# Swapping side chains on a minibinder against a Campbellbacteria response regulatory domain

The starting design was a 94-residue minibinder that laid two helices across its target, a response regulatory domain-containing protein from Candidatus Campbellbacteria.

Target sequence: MKKTILIIEDFAELLRLWKKLLSNEAFVLTAETLQQAEELFQRHKKEIDLIAVDGEVNGPVNNTVILIKKITEEFPSAKILAISGDDNNNKILINAGCGHSVTKPDTWKKIAELLA

Starting binder: MRRLDVTVTSSTSSARAVVENDGDRVRLVSTFVSDGRESRQVIEGTTLRDVAAEYIRRYLDSGSDDPVPAVVGQQLVAYARSPAPEARITYVID

Structure prediction before any mutation:
């Protein structure tokens, strides 16, 4: 049975790339804004197996911390993967509730690993 | 001037992308080798982000399933988000 992932990233072409690479392994929901991410989370939270979230979505670095905390509060069993440009920013996202982290070049491989 | 030199290889194919940003213009030159065939492309734009987006768009439009250019695209985006004055990356897909 295919797993469902939500990927939150403001770079549209990168979302399309990741969706193509992962489509044989998962149902991929994509959000380019924090508002879209909230809507998809609320609609699908019981079905989502993994949430991959960039630390920066149309705003300042780590502007997704509030969303991560909300997800963790509303769905404590959620598996959340932090995506950022460096290890220091990933530590901030882990402190907000992410159980995993990755940098951008390795994101596709890390998602595949977590879904296996 | 900012410059990225990325080489990505797999057992069957390889790609190299060189991106130069002189402050006014960004120019990417990439080569892709698969099945003994080589192709080359040049992308120009005003920002690293625009060039990265166009590279990925061309890959997606090509219909290719080869992961080598996909990894190049990810490296371009990472560099565009946090560009160093000089970066050289070699990445191997098992």
């Amino acid at each position: 049975m295919k797993k469902t992932i939500l990927i939150i990233e403001d770079f549209a072409e990168l979302l399309r790339l990741w969706k193509k690479l992962l489509s044989n392994e998962a149902f991929v929901l994509t959000a380019e804004t924090l508002q879209q991410a909230e809507e998809l989370f609320q609609r699908h939270k019981k079905e989502i197996d993994l949430i991959a979230v960039d630390g920066e979505v149309n705003g300042p670095v780590n502007n997704t911390v509030i969303l991560i905390k909300k997800i963790t509060e509303e769905f404590p069993s959620a598996k959340i993967l932090a995506i950022s440009g460096d290890d220091n920013n990933n530590k901030i996202l882990i402190n907000a509730g992410c159980g995993h982290s990755v940098t951008k070049p390795d994101t596709w491989k890390k998602i595949a690993e977590l879904l296996a | 001037m900012r410059r990225l030199d990325v080489t990505v290889t797999s057992s069957t194919s390889s790609a190299r992308a060189v991106v130069e940003n002189d402050g006014d213009r960004v120019r990417l030159v990439s080569t892709f080798v698969s099945d003994g065939r080589e192709s080359r492309q040049v992308i120009e734009g005003t920002t690293l982000r625009d060039v990265a987006a166009e590279y990925i768009r061309r890959y997606l439009d090509s219909g290719s399933d080869d992961p080598v250019p996909a990894v190049v695209g990810q490296q371009l985006v990472a560099y565009a988000r946090s560009p160093a004055p000089e970066a050289r990356i070699t990445y191997v897909i098992d």

Binder helix 1 ran along target F11, E13, R16, L17 and K20. Helix 2 covered a largely hydrophobic patch around target L14, W18, L21 and P105 and reached the acidic cluster of E9, D10 and D54.

Every structure and outcome here was computed, and nothing was measured. Each design was made from, and compared with, the best one so far, called the incumbent.

## Design 1: L60->F/A70->N/V77->E

Binder L60 lay against target R16, L17 and K20, A70 against L17 and L21, and V77 against F11, L14 and K104. The design ranked far lower. No reliable pose emerged, but putting polar groups on hydrophobic surface is a plausible cause.

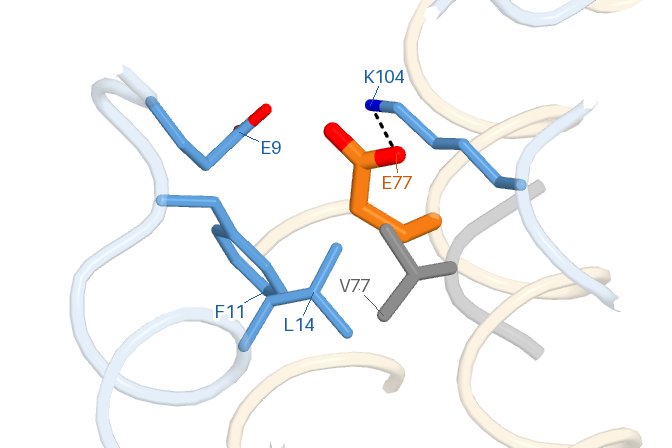
V77->E near target F11, L14 and K104, with the old side chain gray, the new one orange and target residues blue. In every panel, a dashed line is a polar contact in that particular model; a bond that most other predictions lack is treated as absent in the text.

## Design 2: P67->L/R81->K

Binder P67 only grazed target W108, while R81 formed salt bridges with the acidic cluster. Predicted binding improved, and this became the incumbent. L67 packed against target W108, as did binder V71 and Q74. K81 kept the bridges and added a hydrogen bond to the target E56 backbone. Better coverage of the tryptophan may have helped, though neither swap was tried alone.

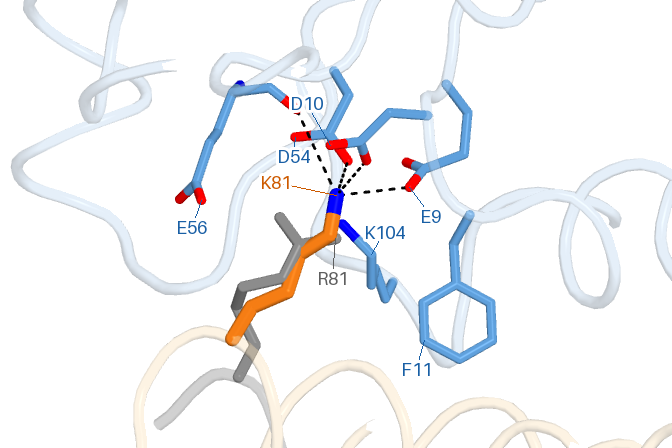
R81->K among target E9, D10, D54 and E56.

## Design 3: L60->Y/Q74->V

Binder L60 touched target R16, L17 and K20. Q74 hydrogen-bonded to target W18 and the P105 backbone and leaned on K104 and W108. Predicted binding was much weaker. Y60 added a bond to the target R16 backbone, but V74 traded both of glutamine's bonds for packing on target L14, L17 and W18. Valine may have been too short to span this patch.

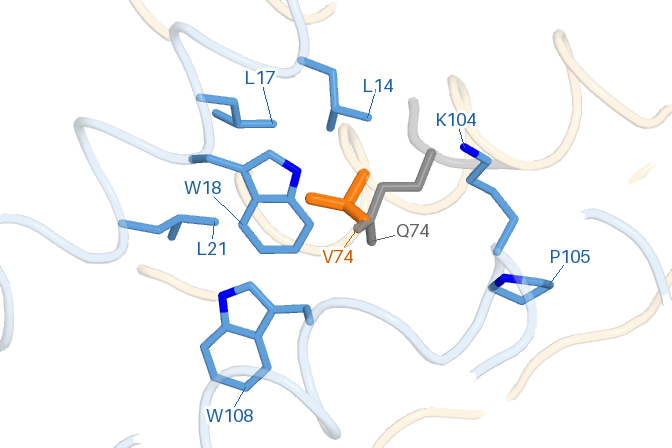
Q74->V with target L14, L17, W18 and P105.

## Design 4: R49->E/D65->E/A70->D

Binder R49 paired with target D10 and touched F11, D65 paired with target K20, and A70 brushed L17 and L21. These swaps were predicted to destabilize the complex greatly. Both salt bridges vanished, and D70 pressed a carboxylate against the two leucines. Either change could have been costly.

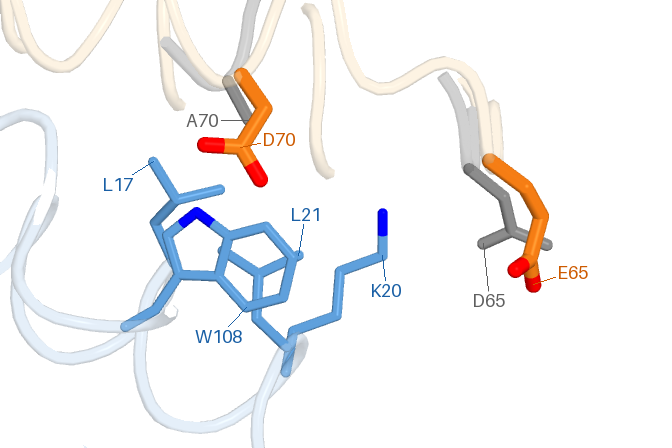
A70->D and D65->E near target L17, K20 and L21.

## Design 5: R25->D/Q74->M/V77->A

Binder R25 had no lasting target contact, Q74 bonded to target W18 and P105, and V77 touched F11, L14 and K104. The design ranked higher, and all three swaps were kept. D25 stayed off the interface, M74 stretched across target L17, W18, P105 and W108, and A77 still met F11 and L14. Methionine's flexible, nonpolar chain probably suited this surface, although its share of the gain was not isolated.

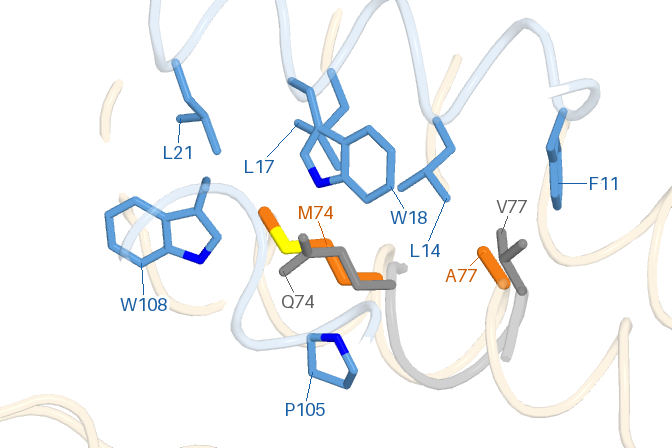
Q74->M and V77->A with target F11, L14, W18 and W108.

## Design 6: A52->W/L67->Y

Binder A52 rested on target F11, and L67 on target W108. Predicted binding was sharply reduced. Both aromatics kept those partners and Y67 also reached target L21, but binder M74 lost target P105. The rings may have nudged helix 2 out of place.

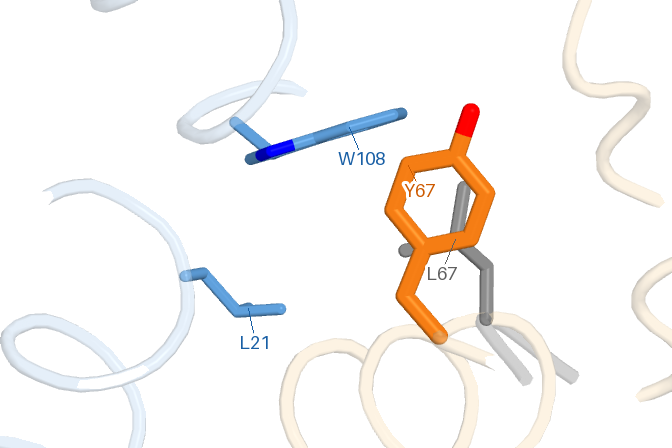
L67->Y beside target L21 and W108.

## Design 7: A52->L/A70->L

These binder alanines touched target F11 and L21, respectively. With leucines there, the design ranked lower. L52 stayed on F11 and L70 added target K20, while binder L67 lost target W108 and M74 lost P105. Extra bulk seemingly disturbed the neighboring packing.

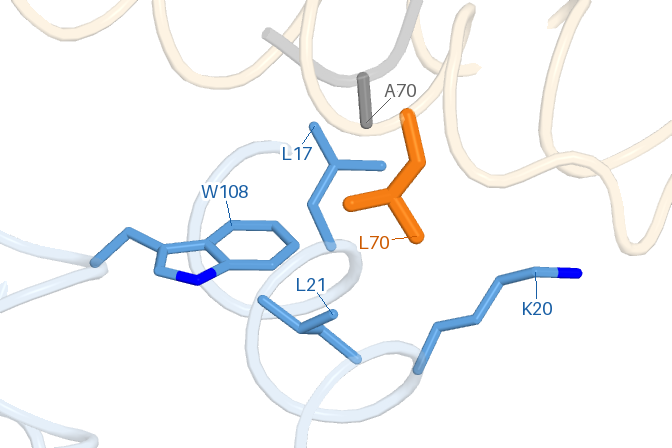
A70->L near target L17, K20 and L21.

## Design 8: A52->Y/L67->I/A70->Q

The old side chains met target F11, W108 and L21, in that order. Predicted binding was weaker. Y52 kept F11, I67 added target L21, and Q70 bonded to the target L17 backbone. However, binder M74 again left target P105, and K81 lost its bridge to target E9, which suggests crowding once more.

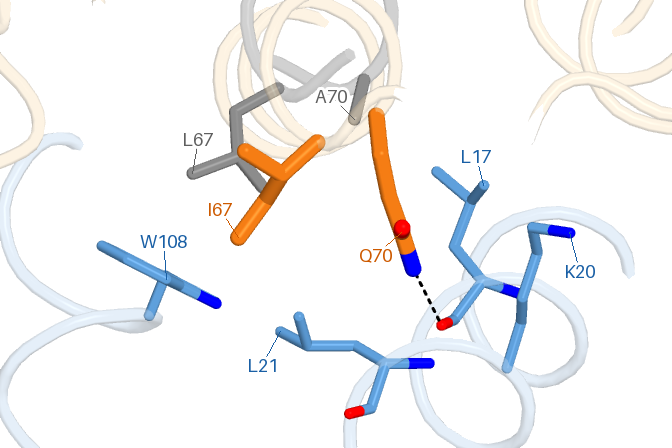
A70->Q and L67->I with target L17, K20, L21 and W108.

## Design 9: K81->R/Y91->F

Binder K81 engaged the acidic cluster, and Y91 hydrogen-bonded to target D106. Predicted binding was essentially unchanged, so the incumbent stayed. R81 added a salt bridge to target E56, while F91, lacking the hydroxyl, hardly reached D106. The effects were perhaps both small, or they offset each other.

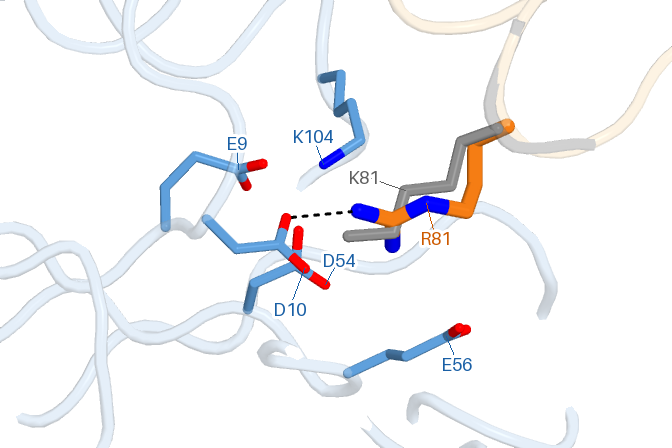
K81->R among target E9, D10, D54 and E56.

## Design 10: R49->K/A70->S

Binder R49 bonded to the target D10 backbone and lay on F11, while A70 touched target L21. The design ranked about level and was not adopted. K49 kept only F11, and S70 fitted against target L17 and L21. Serine was presumably small enough to be tolerated despite its polarity.

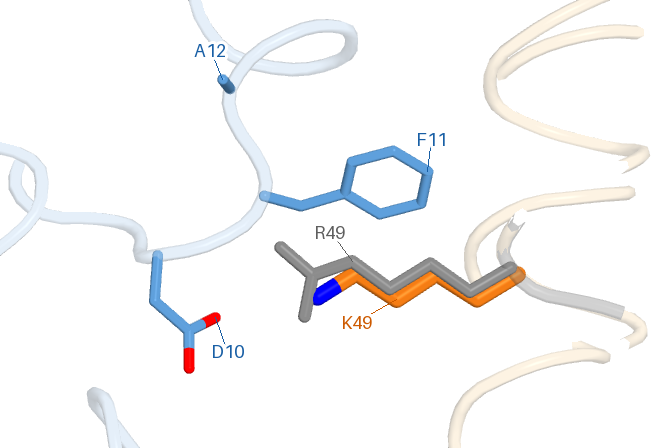
R49->K beside target D10, F11 and A12.

## Design 11: R49->F/A53->L

Binder R49 contacted target D10 and F11, and A53 sat against target F11 and E13. This pair was predicted to destabilize the complex. The packing partners remained, but the bond to D10 disappeared, as did binder R57's bridge to target E13. Hydrophobic bulk apparently could not replace these polar contacts.

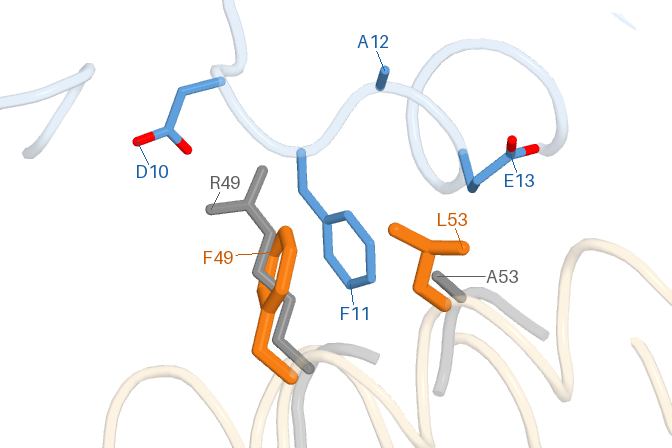
A53->L and R49->F near target D10, F11 and E13.

## Design 12: A53->E/Q75->N

Binder A53 touched target F11 and E13, and Q75 touched target P105. Predicted binding was stronger, making this the incumbent. N75 kept its contact, E53 hydrogen-bonded to the backbone of target A12 and E13, and binder R49 regained its salt bridge to target D10. The glutamate probably capped the start of the target helix, where exposed NH groups welcome an acceptor, though N75 may also have contributed.

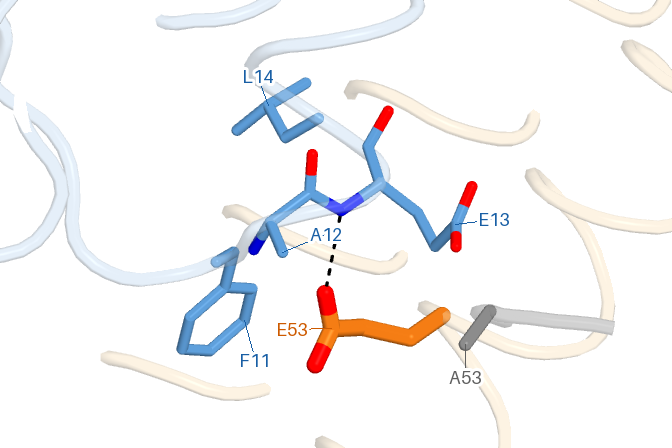
A53->E with target F11, A12, E13 and L14.

## Design 13: R49->M/A70->E/N75->S

Binder R49 held target D10 and F11, A70 met target L17, and N75 met target P105. The design ranked far below the incumbent. With no dependable pose, contacts cannot explain why, but losing a cation and placing an acid beside leucine are reasonable suspects.

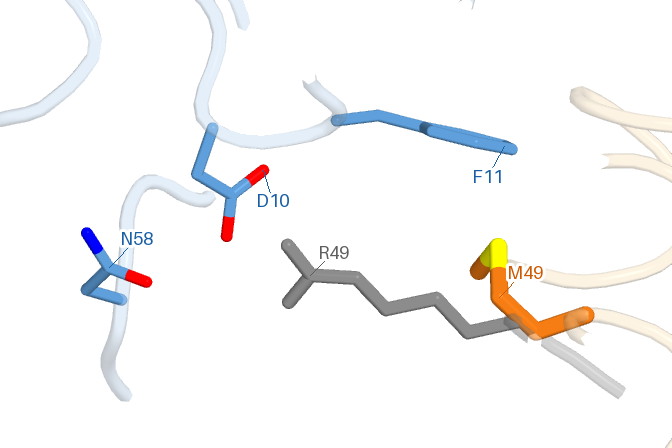
R49->M near target D10, F11 and N58.

## Design 14: M74->D/K81->Y

Binder M74 spanned target L17, W18, K104, P105 and W108, while K81 bridged the acidic cluster. Predicted binding was greatly reduced. The binder shifted, with Y81 taking over methionine's patch and D74 just skimming target K104. The swaps likely removed a hydrophobic anchor and a charged one at once.

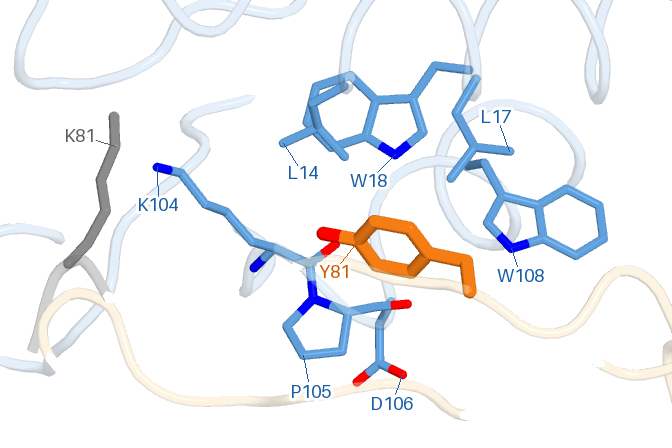
K81->Y near target L17, W18, P105 and W108, with the old binder laid onto the new pose.

## Design 15: E53->L/A78->V

Binder E53 bonded to the backbone of target A12 and E13, and A78 touched target K104. The result ranked much lower. V78 added target P105, but L53 could not accept hydrogen bonds, and binder R49 lost its salt bridge. Losing the cap and putting a β-branched residue in a helix could both have hurt.

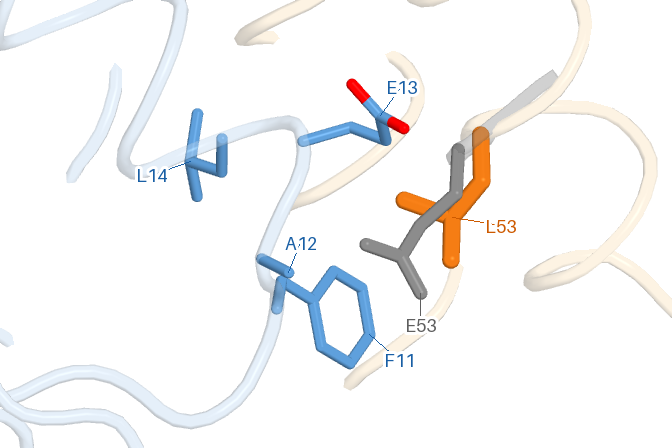
E53->L beside target F11, A12 and E13.

## Design 16: E53->M/A77->G/A78->I

Binder E53 bonded to target A12 and E13, A77 touched target F11 and K104, and A78 also met K104. Predicted binding was far weaker. M53 lost the backbone bonds, G77 scarcely reached target F11 and L14, and I78 lay on target K104 and T107. Salt bridges to target D10 and R16 also went. Glycine may have compounded these losses by loosening helix 2.

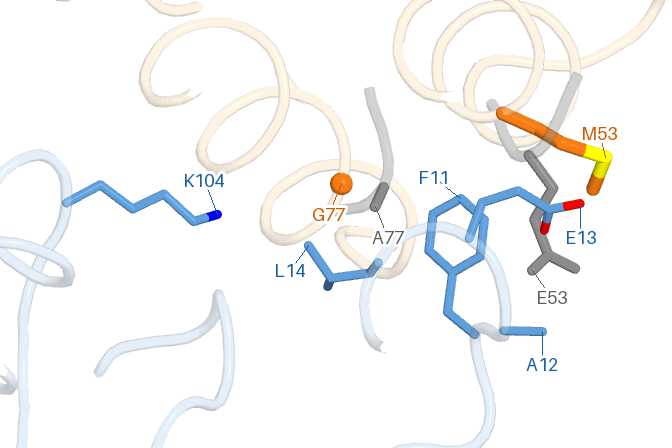
E53->M and A77->G with target F11, A12, E13 and K104.

## Design 17: E53->Q/K81->R

Binder E53 held the backbone of target A12 and E13, and K81 paired with target E9, D10 and D54. Predicted binding stayed about the same, and the incumbent remained. Q53 kept the packing without the backbone bonds, while R81 bridged target E56 in place of E9. Either the cap was dispensable or arginine made up for it.

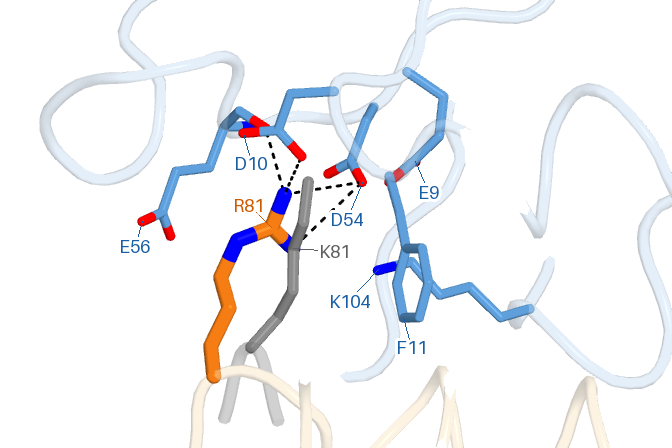
K81->R with target E9, D10, D54 and E56.

## What this target wants from a binder

Design 12 was the best overall and ranked far above the start. It carried R25->D/A53->E/P67->L/Q74->M/Q75->N/V77->A/R81->K.

Final binder: MRRLDVTVTSSTSSARAVVENDGDDVRLVSTFVSDGRESRQVIEGTTLRDVAEEYIRRYLDSGSDDLVPAVVGMNLAAYAKSPAPEARITYVID

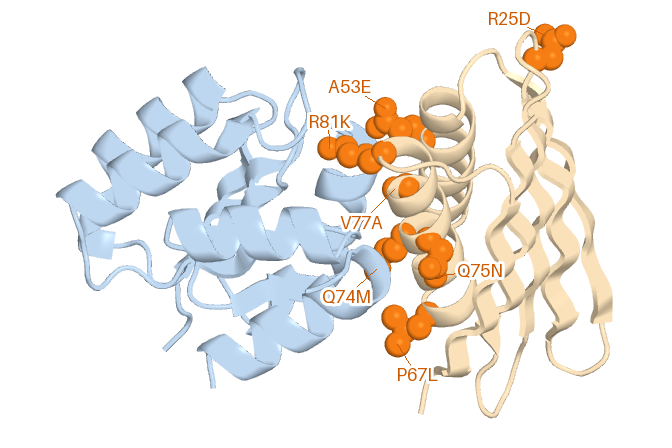
The final complex, with the target pale blue, the binder pale orange and side chains that differ from the start as orange spheres.

The predictions favored a hydrophobic center with charged edges, although swaps always came in groups, so the preference at each position is an inference. In the center, they favored a long, flexible nonpolar residue at binder position 74, covering target L17, W18, P105 and W108, and a leucine at 67 against W108. Binder I56, Y59 and L60 completed the packing around target L17.

At the edges, they favored lysine or arginine at binder position 81 for the acidic cluster and at 49 near target D10. Position 53 did best with glutamate at the start of the target helix, and glutamine was comparable when paired with R81.

The better-ranked designs kept binder positions 52, 70, 77 and 78 small, usually as alanine. The predictions argued against bulk at 52, 70 or 78, leucine or methionine at 53, and glycine at 77. Every design with an acid at 70, 74 or 77, facing the target's hydrophobic patch, ranked far lower.